The target was the TetR transcriptional regulator CgmR-like C-terminal domain-containing protein from Acidovorax sp. Leaf78.

Target sequence: MWPIMSMAMLMARQHPQLPPLAAAPARATDAVFEDFLSDFRVHFDESLATEPAGAAQHIRAYVRALCGSVMADGGHQANHARAALQHPEYLAMWSEFIDELFAQDTVEPQVMLVCRYATGGLWYALLLGHAAPASDLQSLGEFLLALTVARE

Starting antibody Fv, numbered sequentially along each chain: VH: EVQLVESGGGLVQPGGSLRLSCAASGFNSRSFSIHWVRQAPGKGLEWVAYISVLANIISYADSVKGRFTISADTSKNTAYLQMNSLRAEDTAVYYCARRIDLSRVPSFFRSYWVLAYWGQGTLVTVSS VL: DIQMTQSPSSLSASVGDRVTITCRASQSISDDLAWYQQKPGKAPKLLIYSASTLQSGVPSRFSGSRSGTDFTLTISSLQPEDFATYYCQQYYSTPLTFGQGTKVEIK

The predicted pose of the binder on its target:
Amino acid sequence: MWPIMSMAMLMARQHPQLPPLAAAPARATDAVFEDFLSDFRVHFDESLATEPAGAAQHIRAYVRALCGSVMADGGHQANHARAALQHPEYLAMWSEFIDELFAQDTVEPQVMLVCRYATGGLWYALLLGHAAPASDLQSLGEFLLALTVARE
Amino acid sequence: EVQLVESGGGLVQPGGSLRLSCAASGFNSRSFSIHWVRQAPGKGLEWVAYISVLANIISYADSVKGRFTISADTSKNTAYLQMNSLRAEDTAVYYCARRIDLSRVPSFFRSYWVLAYWGQGTLVTVSS
Amino acid sequence: DIQMTQSPSSLSASVGDRVTITCRASQSISDDLAWYQQKPGKAPKLLIYSASTLQSGVPSRFSGSRSGTDFTLTISSLQPEDFATYYCQQYYSTPLTFGQGTKVEIK
């Protein structure tokens, strides 16, 4: 039922009677997380502009942006994860953005699920302080992009 | 396109209860989220409550905490506002509203609370 | 809670006039401000968000600006369909709060 979310939010989704996470946030003064969002947006817009229209357009642009943005910012990746932990509402809002973005595409549900969980795993690894090597990020990105190509 | 239709308004005595519904369409039900905003006759706008199912966020204005309960049934793409212990000052047109499309704005975290889509409202009158 | 103070509370203007409405926040809210238009008997309509970004489908005669905690909505050349009440809204933190409204009357 629920779409793929960050690992930090998975426990809340398993318990639908859990208290609400937070009220609407105060404007964060956390410039580090806003730097991540700005960098991600630049990469996403560039990728989206070059992706042909199609069933996987937005997922493919997202995969390229995330893998590129994450790979470009090793030290800042840990800081971005720490900022998100201090503001759990940011993780929730990110999950809504991803769900809305992916809903624009019509790939097979299992492909969408794999892309969502695999990219979510990158975020979870950052929360644990384990940034993936650049070569692994590139290999994962290429594999996910290949899955979005029609097989039949 | 996003469409929102409120229903359930009417006349109710002080201390009574009423349930409003907001039937929604045109956005992904997995990311279902709805605000309630009210407007007393001849007065300005007052935010009342918010629910996001995916984000697990529920929030209320202080003026309604403990008396109003917001909920959603995503299988019906519908939000509800259960209003208990109604008072004369709760008399208003109640609007449901939906946030701006996050994937289409430059700074989606900053724009998360922007109310881009509105229903036409349902009138609640609390009077002896 | 963040208070939003709008001025003026009402104004009268002629078609073609430049109209300026101001809204002051009781604290810094960055650019987290939206403007809405509401015509009698209708729901509010989003005009501007992020202080100055025009919502899709809104005429370009509408613009927004910020100076510190002061926000301005400008209608560069007032049209007959612009008769309405205008509200600012901060979305920096909950509770989300609106200004009191500015009624624009067209002679």
């Amino acid at each position: 039922m629920w779409p793929i979310m960050s690992m930090a939010m998975l426990m809340a989704r398993q318990h639908p009677q859990l208290p609400p996470l937070a009220a609407a946030p105060a404007r964060a003064t956390d410039a580090v997380f806003e730097d991540f969002l700005s960098d991600f947006r630049v990469h996403f817009d560039e990728s989206l502009a070059t992706e042909p229209a199609g069933a996987a357009q937005h997922i493919r642009a997202y995969v390229r942006a995330l893998c590129g943005s994450v790979m470009a910012d090793g030290g800042h990746q840990a800081n971005h994860a720490r900022a998100a932990l201090q503001h759990p509402e940011y993780l929730a809002m990110w999950s809504e953005f991803i769900d809305e973005l992916f809903a624009q595409d019509t790939v097979e549900p299992q492909v969408m699920l794999v892309c969502r969980y695999a990219t979510g795993g990158l975020w979870y690894a950052l929360l644990l302080g384990h940034a993936a090597p650049a070569s692994d990020l590139q290999s994962l990105g290429e594999f996910l992009l290949a899955l979005t190509v029609a097989r039949e | 396109e996003v469409q929102l239709v409120e229903s359930g308004g009417g006349l109710v005595q002080p201390g009574g209860s009423l349930r409003l519904s907001c039937a929604a369409s045109g956005f992904n039900s997995r990311s279902f989220s709805i605000h309630w905003v009210r407007q007393a006759p001849g007065k300005g706008l007052e935010w009342v409550a918010y629910i996001s199912v995916l984000a697990n966020i529920i929030s209320y204005a202080d003026s309604v905490k403990g008396r109003f309960t917001i909920s959603a049934d995503t299988s019906k793409n519908t939000a509800y506002l259960q209003m208990n212990s109604l008072r004369a000052e709760d008399t208003a047109v109640y609007y449901c509203a939906r946030r701006i499309d996050l994937s289409r704005v430059p700074s989606f975290f900053r724009s998360y609370w922007v109310l881009a889509y509105w229903g036409q409202g349902t009138l609640v009158t609390v009077s002896s | 809670d963040i208070q939003m103070t709008q001025s003026p509370s009402s104004l009268s203007a002629s078609v073609g006039d430049r109209v300026t409405i101001t809204c002051r926040a009781s604290q810094s809210i960055s650019d987290d401000l939206a403007w809405y238009q509401q015509k009698p008997g209708k729901a509010p309509k989003l005009l501007i968000y992020s202080a100055s970004t025009l919502q899709s489908g809104v005429p370009s005669r509408f613009s927004g600006s910020r100076s510190g905690t002061d926000f301005t909505l400008t209608i560069s050349s007032l049209q007959p369909e612009d008769f309405a009440t205008y509200y600012c809204q901060q979305y920096y933190s909950t509770p989300l709060t609106f200004g009191q409204g500015t009624k624009v009357e067209i002679k």

Every structure and binding outcome here was computed, not measured.

## Trial 1

The mutations were aspartate in place of VH Ala55, tyrosine in place of VH Phe109 and arginine in place of VL Ser30. Ala55 had rested against target Ala92 and Glu96, and Phe109 against target Phe33, Leu37, Tyr90, Met93 and Trp94. Ser30 had no stable contact.

Introduced together, these were a predicted setback for binding. No reliable pose emerged. Aspartate may have repelled target Glu96, or tyrosine's hydroxyl may have suited the hydrophobic patch poorly.

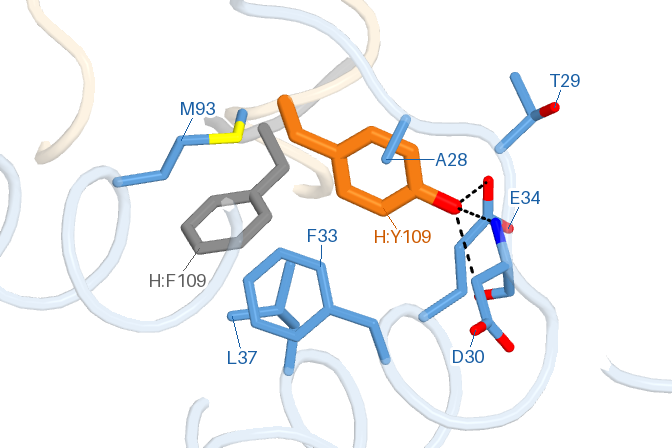
Tyrosine in place of VH Phe109 near target Phe33, Leu37 and Met93, with the old side chain gray, the new one orange and target residues blue. In every panel, a dashed line is a polar contact in that particular model; the text counts only contacts that most of the models share.

## Trial 2

This trial put methionine in place of VH Ala55, valine in place of VH Phe109 and isoleucine in place of VL Tyr92. The VH residues had the contacts just described, and Tyr92 had leaned on target Arg27.

Under these mutations, predicted binding was far worse. The variant could not be placed confidently, so the cause stayed uncertain. Valine may have been too small for the hydrophobic patch.

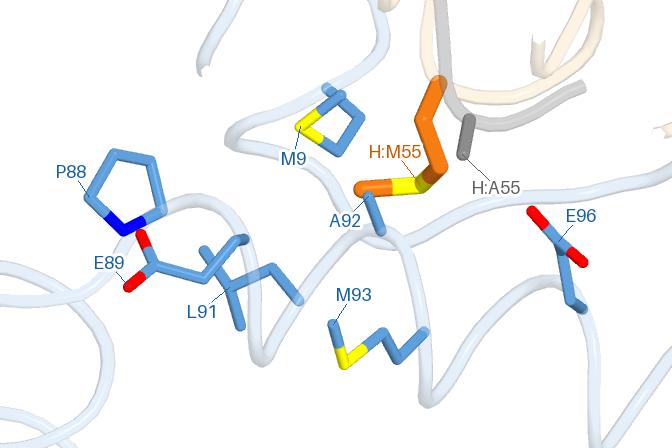
Methionine in place of VH Ala55, overlaid on the baseline pose near target Ala92 and Glu96.

## Trial 3

Lysine went in place of both VH Arg99 and VH Arg110, and tyrosine in place of VL Ser93, which had no lasting contact. Arg99 had formed salt bridges with target Glu96 and Glu100. Arg110 had paired with target Glu34, near the like-charged target Arg27.

This variant was predicted to bind the target worse, and it yielded no dependable pose. Lysine preserved the charge, so arginine's reach and forked hydrogen bonding may have mattered, unless the tyrosine was responsible.

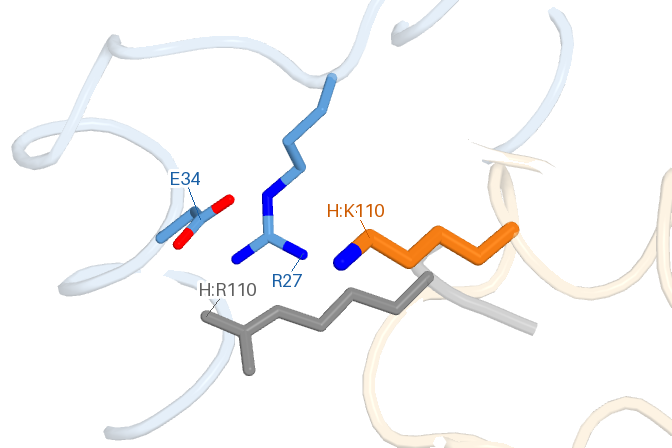
Lysine in place of VH Arg110, overlaid on the baseline pose near target Arg27 and Glu34.

## Trial 4

The mutations were alanine in place of VH Leu102, phenylalanine in place of VH Tyr112 and arginine in place of the non-contacting VL Ser30. Leu102 had lain against target Glu96, Phe97 and Glu100, with a backbone hydrogen bond to Glu100. Tyr112 had touched target Met93 and hydrogen-bonded to Glu96.

The combination was a large setback for predicted binding, and its pose was unresolved. Losing both leucine's bulk and tyrosine's hydroxyl plausibly weakened the hold around target Glu96.

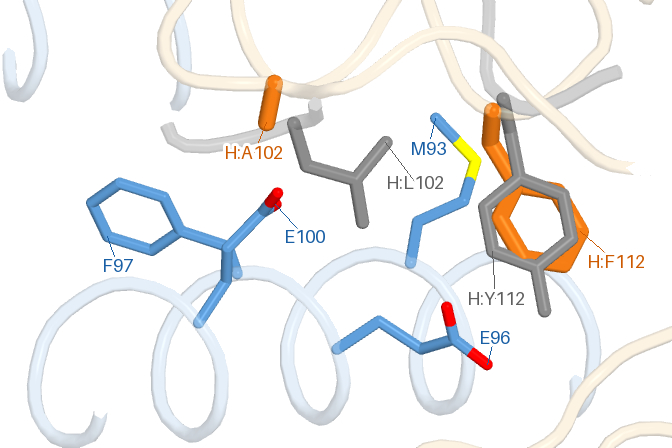
Alanine in place of VH Leu102 and phenylalanine in place of VH Tyr112, near target Met93, Glu96, Phe97 and Glu100.

## Trial 5

This trial put threonine in place of VH Ile57, isoleucine in place of VH Phe109 and tryptophan in place of VL Thr94. Ile57 had grazed target Ala92, Phe109 had occupied the hydrophobic patch, and Thr94 had touched target Ala24.

Under these mutations, modelled binding was better, and the variant became the baseline. Thr57 met target Leu21, while Ile109 sat against target Phe33, Glu34 and Tyr90. Trp94 covered target Ala24 and Pro25 and hydrogen-bonded to the Ala23 backbone. Its broad ring may have secured that loop, though no mutation was tested alone.

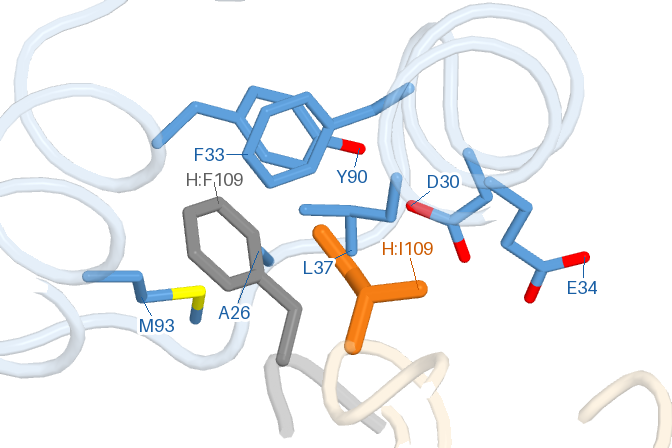
Isoleucine in place of VH Phe109, near target Phe33, Glu34 and Tyr90.

## Trial 6

Asparagine went in place of VH Tyr50, glutamate in place of VH Ser103 and alanine in place of VL Ser93. Tyr50 had no consistent contact, Ser103 had adjoined target Glu100 and Leu101, and Ser93 had brushed target Pro25.

This variant was expected to bind far worse. No trustworthy pose was found, but a negative charge beside target Glu100 was a plausible liability.

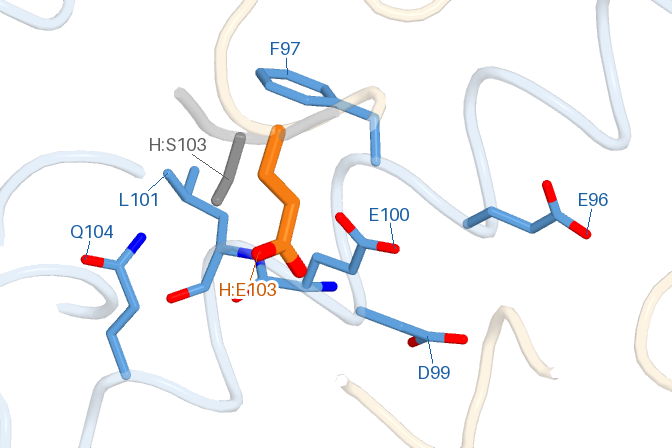
Glutamate in place of VH Ser103, overlaid on the baseline pose near target Glu100 and Leu101.

## Trial 7

The only mutation was leucine in place of VH Ser103, the small polar neighbour of target Glu100 and Leu101.

Introduced into this binder, leucine was a predicted improvement and joined the baseline. It nestled against target Phe97, Leu101 and Gln104, with a backbone hydrogen bond to Glu100. VH Leu102 gained a backbone hydrogen bond to target Arg41, while VH Arg98 lost a salt bridge to target Glu100. Better filling of a hydrophobic site probably outweighed that loss.

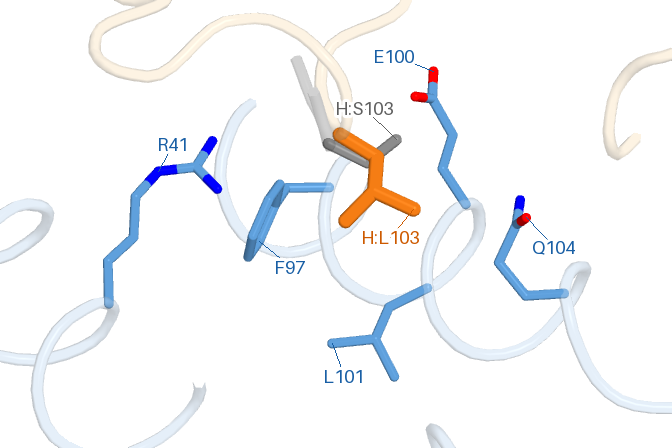
Leucine in place of VH Ser103, near target Phe97, Leu101 and Gln104.

## Trial 8

The mutations were asparagine in place of VH Arg98, methionine in place of VH Leu103 and arginine in place of VL Trp94. Arg98 had only skimmed target Glu100, Leu103 had filled the site just described, and Trp94 had rested on target Ala23.

Under these mutations, predicted binding was essentially unaffected, and the baseline stood. Asn98 made no stable contact, Met103 kept similar packing and reached target Phe44, and Arg94 formed a salt bridge with target Glu89. VH Ser31 and Ser52 gained hydrogen bonds, but VH Arg30 lost its salt bridge to target Asp99. Gains and losses apparently balanced.

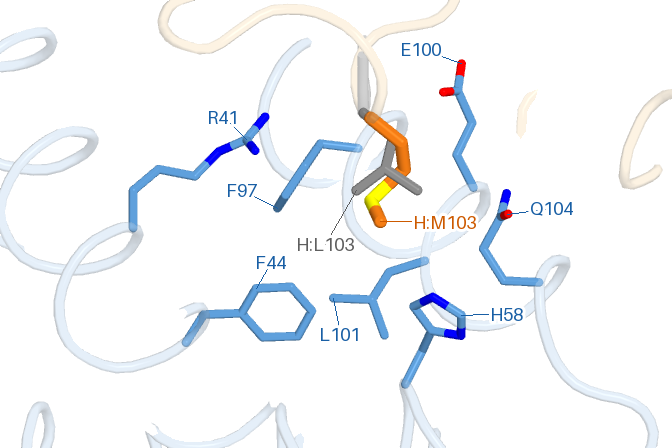
Methionine in place of VH Leu103, near target Phe44, Phe97 and Leu101.

## Trial 9

This trial put histidine in place of VH Leu102, phenylalanine in place of VL Tyr92 and tyrosine in place of VL Trp94. Leu102 had contacted target Arg41, Glu96, Phe97 and Glu100, Tyr92 target Arg27, and Trp94 target Ala23.

The variant was predicted to bind worse and was dropped. His102 hydrogen-bonded to target Glu96 but lost Arg41, Phe92 left target Arg27, and Tyr94 stayed on target Ala23. The pose shifted, breaking hydrogen bonds from VH Ser31 to target Asp99 and from the VH Leu103 backbone to target Glu100, which may have explained the decline.

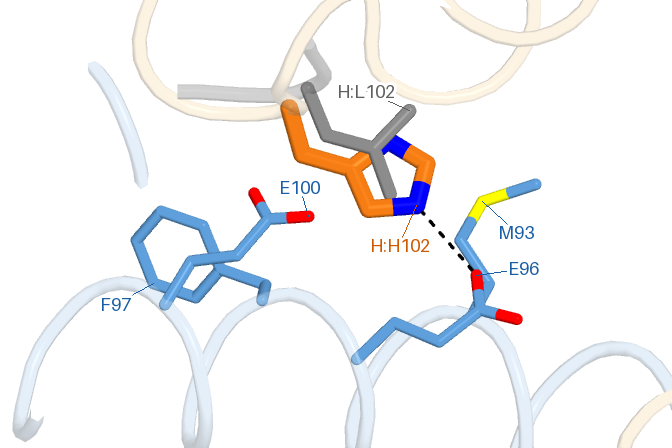
Histidine in place of VH Leu102, near target Glu96, Phe97 and Glu100.

## Trial 10

Glycine went in place of VH Asn56, isoleucine in place of VH Phe108 and tyrosine in place of VH Trp113. Asn56 had touched target Pro16 and hydrogen-bonded to the Ala12 backbone. Phe108 had contacted target Phe33, Leu37, Met93 and Phe97, while Trp113 had grazed target Ala23 and Met93.

Together these were an improvement for computed binding and formed the new baseline. Gly56 made no lasting contact, and Ile108 kept all of phenylalanine's partners except Phe33. Tyr113 lay against target Pro25 and hydrogen-bonded to Glu89. That new polar anchor may have helped, although its contribution was not isolated.

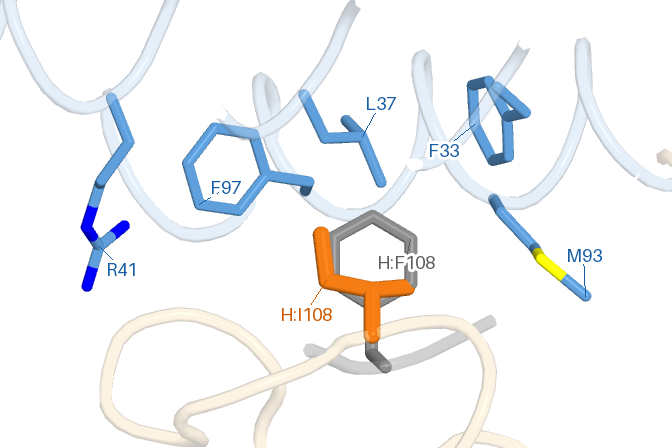
Isoleucine in place of VH Phe108, near target Leu37, Met93 and Phe97.

## Trial 11

The mutations were phenylalanine in place of VH Leu102, tyrosine in place of VH Ser107 and histidine in place of VL Tyr92. Leu102 had lain along target Glu96, Phe97 and Glu100. Ser107 had hydrogen-bonded to target Glu34, and Tyr92 had held target Arg27 through packing and a backbone hydrogen bond.

Under these mutations, predicted binding was far worse, so the baseline stayed. Phe102 additionally reached target Met93, but Tyr107 merely touched Glu34 and His92 disengaged. The pose moved, and VH Leu103 lost its backbone bond to target Glu100. The bulkier rings may have displaced CDR-H3.

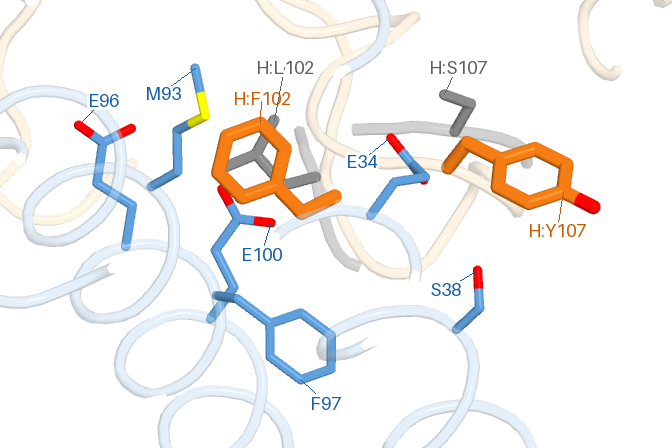
Phenylalanine in place of VH Leu102 and tyrosine in place of VH Ser107, near target Glu34, Met93 and Phe97.

## Trial 12

This trial put tyrosine in place of both VH Leu54 and VH Ser107, and proline in place of VH Arg110. Leu54 had touched target Ala92, Ser107 had hydrogen-bonded to target Glu34, and Arg110 had formed a salt bridge with target Asp30.

The variant was modelled to bind worse and was set aside. In a shifted pose, Tyr54 spread across target Met5, Ala92, Ser95 and Glu96, hydrogen-bonding to Ser95, and VH Ile109 gained a backbone bond to target Glu34. These gains apparently did not offset losing Ser107's hydrogen bond and Arg110's salt bridge.

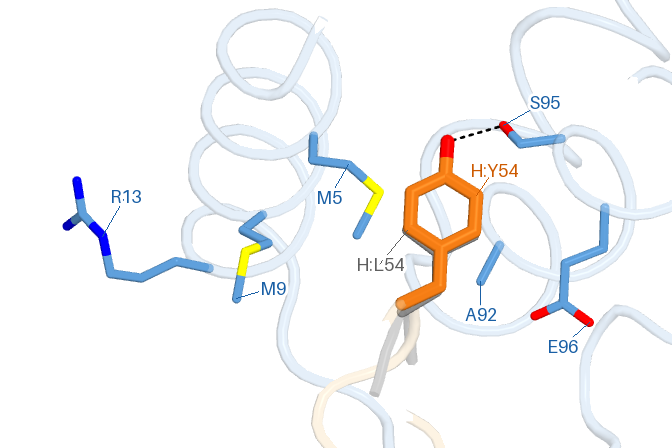
Tyrosine in place of VH Leu54, near target Met5, Ala92, Ser95 and Glu96.

## Trial 13

Arginine went in place of VH Leu102, valine in place of VH Ile109 and serine in place of VL Asp32. Leu102 had retained its contacts around target Phe97, Ile109 had met target Asp30, Phe33, Glu34 and Tyr90, and Asp32 had formed a salt bridge with target Arg27.

These mutations were a large predicted setback, with no credible pose. A charge beside target Phe97, reduced packing or the missing salt bridge could each have contributed.

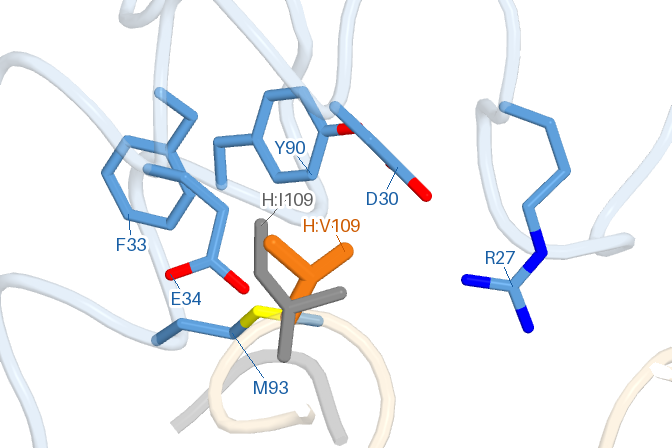
Valine in place of VH Ile109, overlaid on the baseline pose near target Phe33, Glu34 and Tyr90.

## Trial 14

The mutations were valine in place of VH Leu54, isoleucine in place of VH Leu103 and glutamate in place of VL Tyr92. Leu54 had touched target Ala92, and Tyr92 target Arg27. Leu103 had sat against target Phe97, Leu101 and Gln104, with backbone bonds to Arg41 and Glu100.

Under these mutations, predicted binding was about the same, and the baseline was kept. Val54 and Ile103 reproduced the old contacts. Glu92 only brushed target Arg27, while VH Arg110 gained a salt bridge to target Glu34, perhaps compensating.

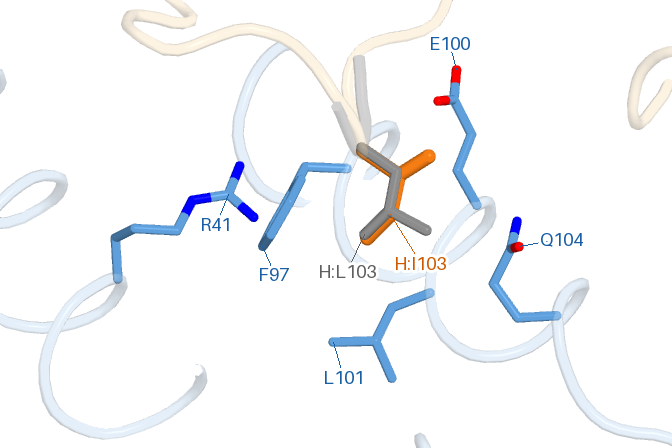
Isoleucine in place of VH Leu103, near target Phe97, Leu101 and Gln104.

## Final design

The best design came from trial 10, with a confidently modelled interface and far better predicted binding than the start. It carried VH Gly56, Thr57, Leu103, Ile108, Ile109 and Tyr113, and VL Trp94.

Final sequence: VH: EVQLVESGGGLVQPGGSLRLSCAASGFNSRSFSIHWVRQAPGKGLEWVAYISVLAGTISYADSVKGRFTISADTSKNTAYLQMNSLRAEDTAVYYCARRIDLLRVPSIIRSYYVLAYWGQGTLVTVSS VL: DIQMTQSPSSLSASVGDRVTITCRASQSISDDLAWYQQKPGKAPKLLIYSASTLQSGVPSRFSGSRSGTDFTLTISSLQPEDFATYYCQQYYSWPLTFGQGTKVEIK

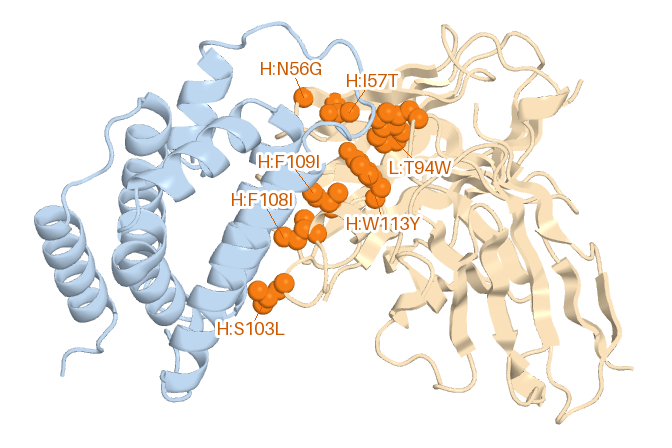
The whole final complex, with the target pale blue, the binder pale orange and side chains differing from the start as orange spheres.

## What the predictions favored

The predictions favored aliphatic CDR-H3 side chains against the target's helices: VH Leu102 and Leu103 around target Phe97 and Leu101, and VH Ile108 and Ile109 across target Phe33, Leu37, Tyr90 and Met93. Only Leu103's benefit was isolated, and methionine or isoleucine there appeared tolerable.

Around this core, they favored arginines and hydroxyls facing the target's acids. VH Arg30 and Ser31 met Asp99, VH Arg99 met Glu96 and Glu100, and VH Arg110 met Asp30. VH Ser107, Tyr112 and Tyr113 hydrogen-bonded to target Glu34, Glu96 and Glu89, respectively. The target's loop was held by VL Asp32 and Tyr92 at Arg27 and by VL Trp94 at Ala23.

Changes to avoid, all seen only in combinations, included replacing VH Leu102, Ala55 or Arg110, and putting glutamate at VH 103, tyrosine at VH 107, or valine or tyrosine at VH 109. Added contacts did not improve predicted binding when the pose shifted and existing polar bonds were lost.